User: How does an antibody grip a surface where acids, bases and exposed backbone lie among aromatic rings? The target is the addiction module toxin RelE from the Patescibacteria group.

Target sequence: MQGNYSVQIEDFAERHFIKSFQKKYKAHWDITLRAITAELERIDMLLKTDRAETMCDVGGIRIVKTKFKVVKTKESAKTSGNRCIVAWHPDKQFVYVLLIYGKTDLSGSNETAQWTKLVKENYPQYSKIL

Starting Fv, numbered sequentially along each chain: VH: QVQLLESGAELARPGASVKLSCKASGYTFTSHFGQWVRQRPGQGLEWIGAINIYSGSTRYSQKFKGKATLTADTSSSTASMQLSSLASEDSAVYYCARESLSYAYWGQGTSVTVSS VL: DIQMTQSPSSLSASLGGKVTITCKANQDLSSEVAWYQHKPGKGPRLLIYYFEFLASGISSRFSGSGSGRDYSFSISNLEPEDAATYYCLQQFSPIKTFGGGTKLEIK

Expert: It has to replace the water around polar groups with suitable partners while fitting against the rings. All structures and binding effects here are computed predictions, not measurements.

User: What happens with lysine in place of VH Tyr27, which grazes target Glu14, and leucine in place of VL Tyr50, which rests on target Gln125?

Expert: The mutant scores far below the starting design, which remains the working design. No reliable pose emerges. Either lost ring might support the interface or its own loop.

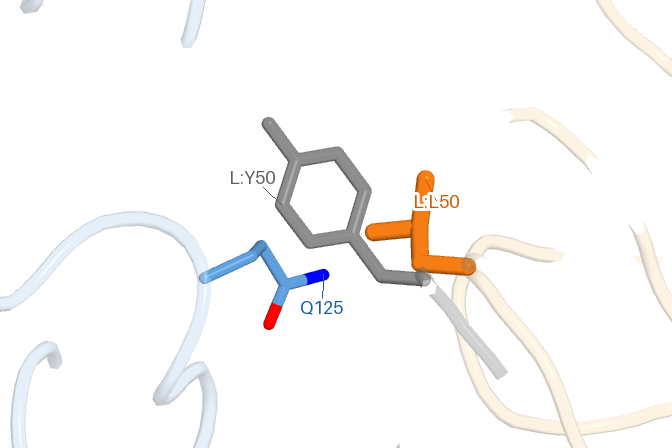
Leucine in place of VL Tyr50 near target Gln125, with the old side chain gray, the new one orange and target residues blue. In every panel, a dashed line is a polar contact in that particular model; only those that persist from model to model count as bonds in the text.

User: Consider asparagine in place of VH Ser31 and glutamate in place of VH Arg98. The serine packs against target Ile9 and bonds to it backbone to backbone; the arginine forms a salt bridge with target Asp11.

Expert: This ranks worse and is dropped. Asn31 keeps only the packing, Glu98 has no lasting contact, and VH His32 and Ser100 lose hydrogen bonds. Putting an acid near target Asp11 is the likelier cause, though the pair cannot establish that.

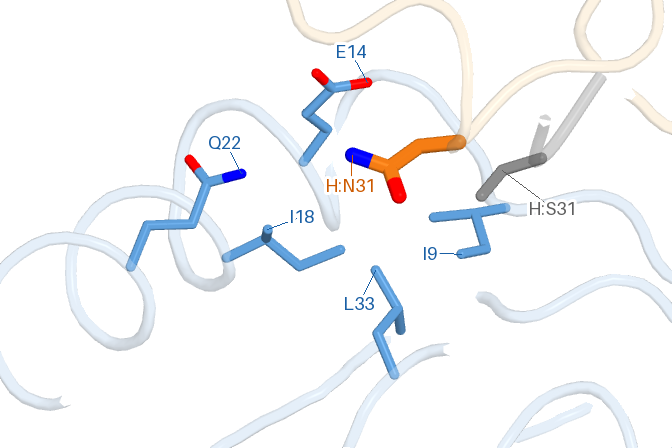
Asparagine in place of VH Ser31, with target Ile9, Glu14 and Leu33.

User: And glutamine in place of VL Glu32, with tyrosine in place of VL Phe92? The glutamate forms a salt bridge with target Lys92, while the phenylalanine brushes target Asp91 and Lys92.

Expert: A predicted gain makes this the working design. Gln32 hydrogen-bonds to target Lys92, Tyr92 packs against target Asp91, and the VL Gln91 backbone also bonds to the lysine. Neutral polar groups may suit this loop of mixed charge, but neither substitution can take sole credit.

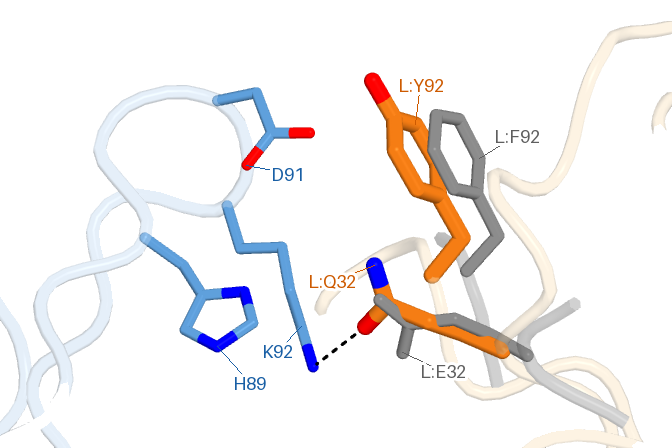
Glutamine in place of VL Glu32 and tyrosine in place of VL Phe92, with target His89, Asp91 and Lys92.

User: What about asparagine in place of VH Thr28 and tyrosine in place of VH Leu101? The threonine hydrogen-bonds to target Glu14. The leucine sits against target Glu10, Tyr96, Tyr123 and Tyr126, its backbone bonding to Glu10.

Expert: The predicted loss is large, so neither stays. The model finds no dependable pose. Tyrosine may crowd the leucine's pocket, or asparagine may disturb the bonds to Glu14.

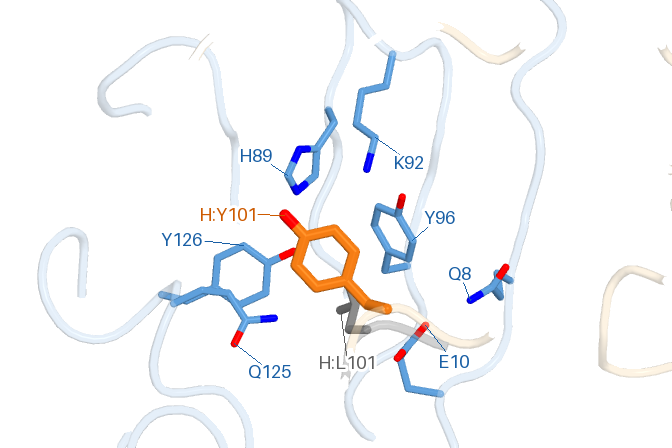
Tyrosine in place of VH Leu101, with target Glu10, Tyr96 and Tyr126.

User: VL Phe53 lies against target Pro124 and Gln125. How does tyrosine in place of Phe53 fare?

Expert: It scores below the working design, so phenylalanine stays. Tyrosine keeps the packing and bonds to the Pro124 backbone, but VH Tyr103 loses its bond to target Arg15. The added hydrogen bond may not repay the cost of desolvating and positioning the hydroxyl.

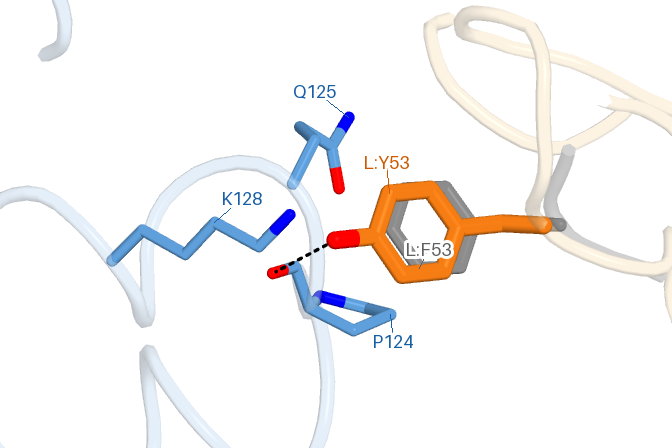
Tyrosine in place of VL Phe53, with target Pro124, Gln125 and Lys128.

User: Take aspartate in place of VH Thr28, the partner of target Glu14, and glycine in place of VH Glu99, which just reaches target Gln8.

Expert: The mutant ranks far worse and is discarded. Its pose is too uncertain to read. Aspartate could repel Glu14, and glycine could loosen CDR-H3.

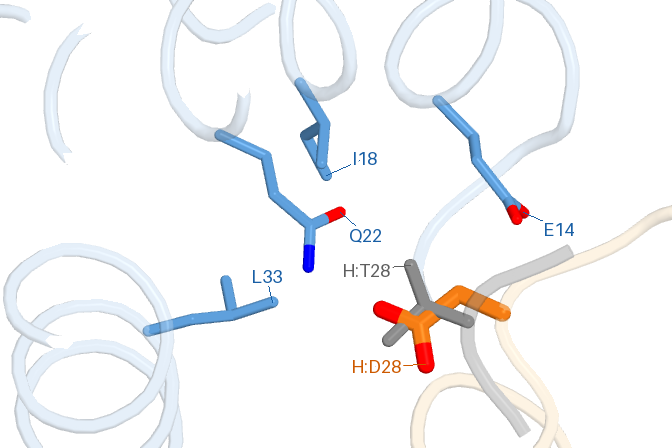
Aspartate in place of VH Thr28, with target Glu14, Ile18 and Gln22.

User: Suppose we put isoleucine in place of VH Leu101, among the target's tyrosines, and glycine in place of VL Ser30, which skims target Asp91.

Expert: That falls far below the working design, which stands. Ile101 keeps leucine's contacts except target Tyr123, and Gly30 makes no persistent contact. Branching nearer the backbone may fill the pocket poorly, although the glycine could also contribute.

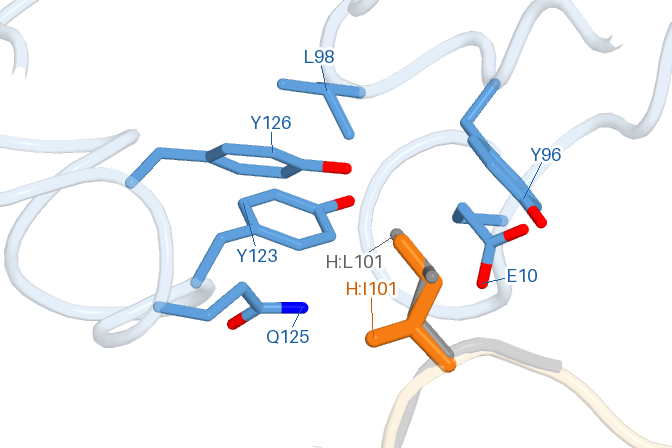
Isoleucine in place of VH Leu101, with target Glu10, Tyr96, Tyr123 and Tyr126.

User: What does asparagine in place of VH Ser31, beside target Ile9, do alone?

Expert: It ranks better and joins the working design. Both the packing and the backbone bond to Ile9 remain, while VL Gln32 stops packing on target Lys92, so the contacts do not explain the gain. The result does point to Glu98 as the likely liability in the earlier pair.

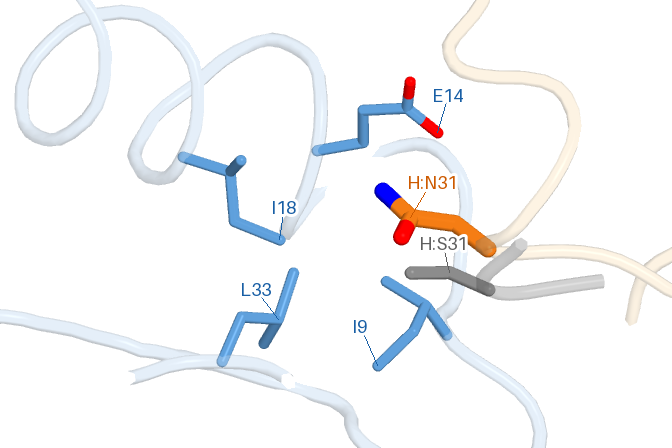
Asparagine in place of VH Ser31, with target Ile9, Glu14 and Ile18.

User: How about methionine in place of VH Leu101, in the tyrosine pocket, and tryptophan in place of VL Tyr49, a framework residue grazing target Pro124 and Gln125?

Expert: A large predicted loss rules the pair out. Trp49 packs on both neighbors and VH Asn31 bonds to target Glu14, but Met101 misses target Tyr123 and VH Ser100 loses its bond to target Asp11. Isoleucine also misses Tyr123, suggesting that leucine's shape matters, though each replacement comes with a second substitution.

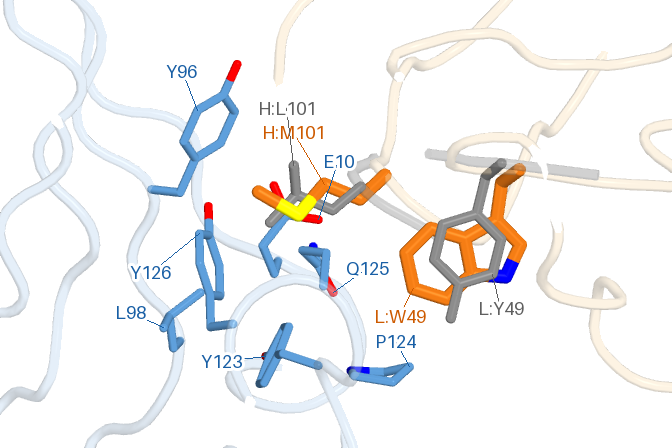
Methionine in place of VH Leu101 and tryptophan in place of VL Tyr49, with target Tyr123, Pro124 and Gln125.

User: VH Phe33 now packs against target Gln8 and Phe94. What follows from leucine in place of Phe33?

Expert: The mutant scores far below the working design, and the ring stays. Leucine retains only Phe94, despite new bonds from VH Arg59 to target Gln93 and from the VH Glu99 backbone to Gln8. A broad aromatic face probably covers these strands better.

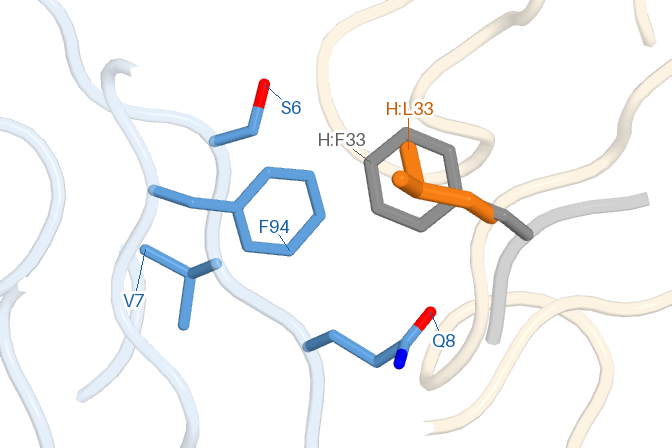
Leucine in place of VH Phe33, with target Ser6, Gln8 and Phe94.

User: Try glycine in place of VH Ser100, which hydrogen-bonds to target Asp11, and glutamate in place of VL Gln91, whose backbone bonds to target Lys92.

Expert: The ranking is essentially unchanged, and neither is adopted. Both old bonds vanish, as does the one from VL Gln32 to Lys92. New bonds may compensate: VH Arg59 reaches the backbone of target Lys92 and Gln93, and the VH Glu99 backbone reaches target Gln8.

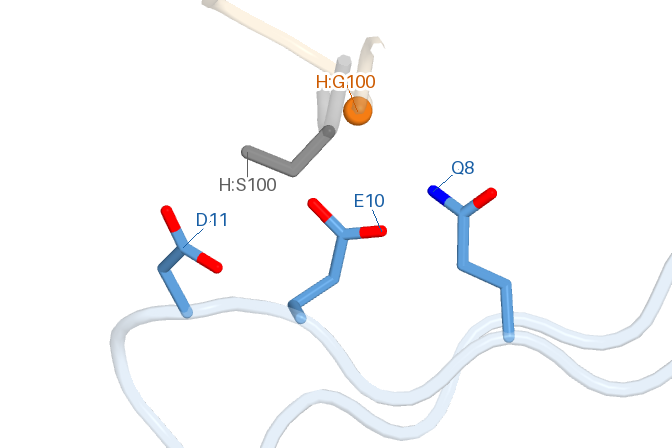
Glycine in place of VH Ser100, with target Gln8, Glu10 and Asp11.

User: What if glycine in place of VH Ser100, the partner of target Asp11, accompanies aspartate in place of VL Lys96, which has no stable target contact?

Expert: This scores above the working design and replaces it. Asp96 forms a salt bridge with target Lys92, VH Arg59 again bonds to the target backbone, and VH Asn31 bonds to target Glu14. Gly100 only brushes the target, and some contacts lapse, including VH Phe33 on Gln8. Turning likely repulsion into attraction plausibly drives the gain, although glycine may help.

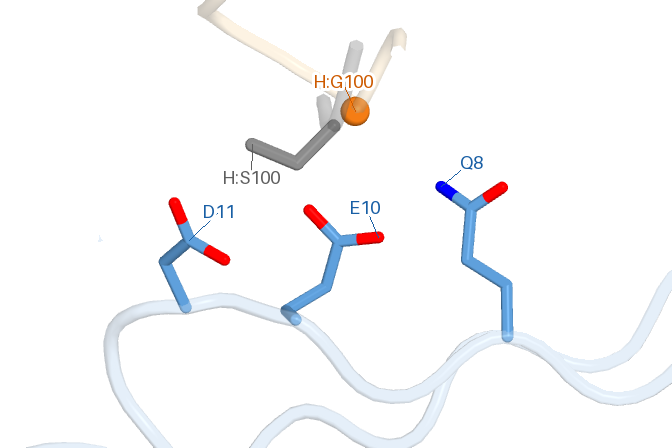
Glycine in place of VH Ser100, with target Gln8, Glu10 and Asp11.

User: On that background, what about glutamate in place of VL Gln91, with its backbone bond to target Lys92?

Expert: It ranks far worse, so glutamine remains. The backbone bond survives, but the pose shifts and those bonds from VH Asn31 and Arg59 disappear. Glutamate appears tolerable in the earlier mutant that retains VL Lys96, so repulsion from VL Asp96 may be the trouble.

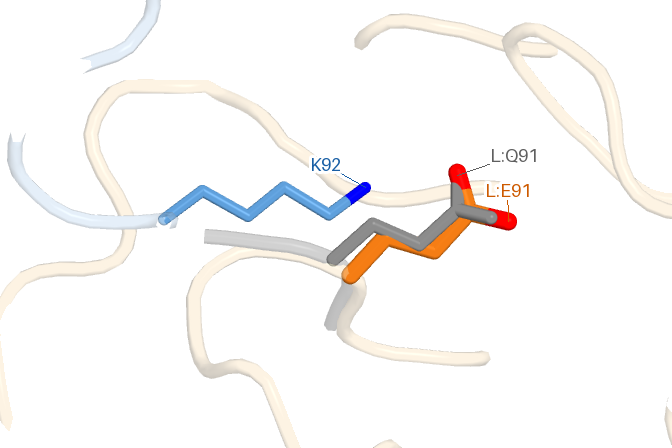
Glutamate in place of VL Gln91, with target Lys92.

User: And threonine in place of VH Glu99, whose backbone bonds to target Gln8, with leucine in place of VL Phe53, against target Pro124 and Gln125?

Expert: The two designs score about level, and the working design is kept. Both positions preserve their contacts, and VH Phe33 regains Gln8. A backbone bond can survive a side-chain change, and nonpolar packing may suffice against the proline.

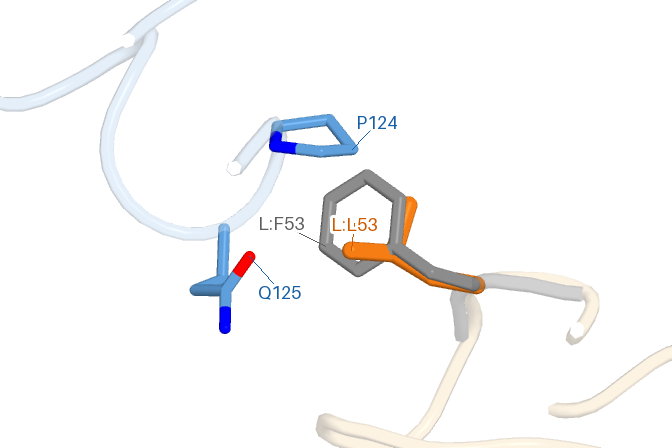
Leucine in place of VL Phe53, with target Pro124 and Gln125.

User: What of arginine in place of VH Tyr54, now against target Arg34, and lysine in place of VL Ser30, now without a lasting contact?

Expert: There is no clear predicted gain or loss, so neither carries forward. Arg54 packs on target Thr37 and Lys30 grazes target Gly59, while VH Thr28 and Asn31 recover backbone bonds. Neither new charge finds a salt bridge, which may explain the tie.

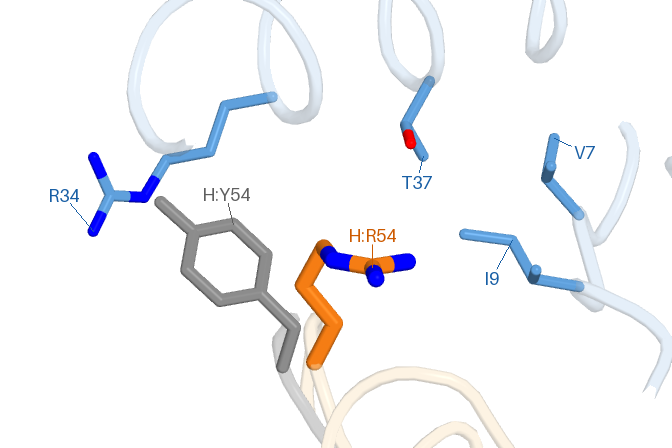
Arginine in place of VH Tyr54, with target Arg34 and Thr37.

User: Which design ranks best overall?

Expert: The one carrying VH Asn31 and Gly100 with VL Gln32, Tyr92 and Asp96. It ranks far better than the start, with a confidently modelled interface.

Its sequence: VH: QVQLLESGAELARPGASVKLSCKASGYTFTNHFGQWVRQRPGQGLEWIGAINIYSGSTRYSQKFKGKATLTADTSSSTASMQLSSLASEDSAVYYCAREGLSYAYWGQGTSVTVSS VL: DIQMTQSPSSLSASLGGKVTITCKANQDLSSQVAWYQHKPGKGPRLLIYYFEFLASGISSRFSGSGSGRDYSFSISNLEPEDAATYYCLQQYSPIDTFGGGTKLEIK

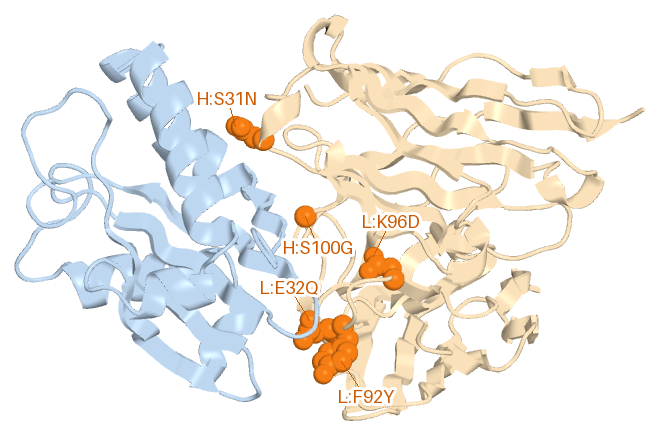
The whole final complex, target pale blue and binder pale orange, with side chains that differ from the start as orange spheres.

User: What does this target want from a binder?

Expert: The predictions favor leucine at VH 101 among target Tyr96, Tyr123 and Tyr126, and an aromatic ring at VH 33 against target Phe94. The target's acids suit VH Arg98 opposite Asp11, and neutral hydrogen-bond donors, VH Thr28, Asn31 and His32, around Glu14. The target's Asp91–Gln93 loop suits one well-placed acid, VL Asp96, supported by VH Arg59 and neutral VL Gln32, Gln91 and Tyr92. Target Pro124 and Gln125 take packing from VL Tyr50 and a nonpolar residue at VL 53.

They disfavor shrinking VH Phe33, adding a hydroxyl to VL Phe53, and placing an acid at VL 91 alongside Asp96. On the weaker evidence of paired substitutions, they also argue against reshaping VH Leu101 or facing the target's acids with acids at VH 28 or 98.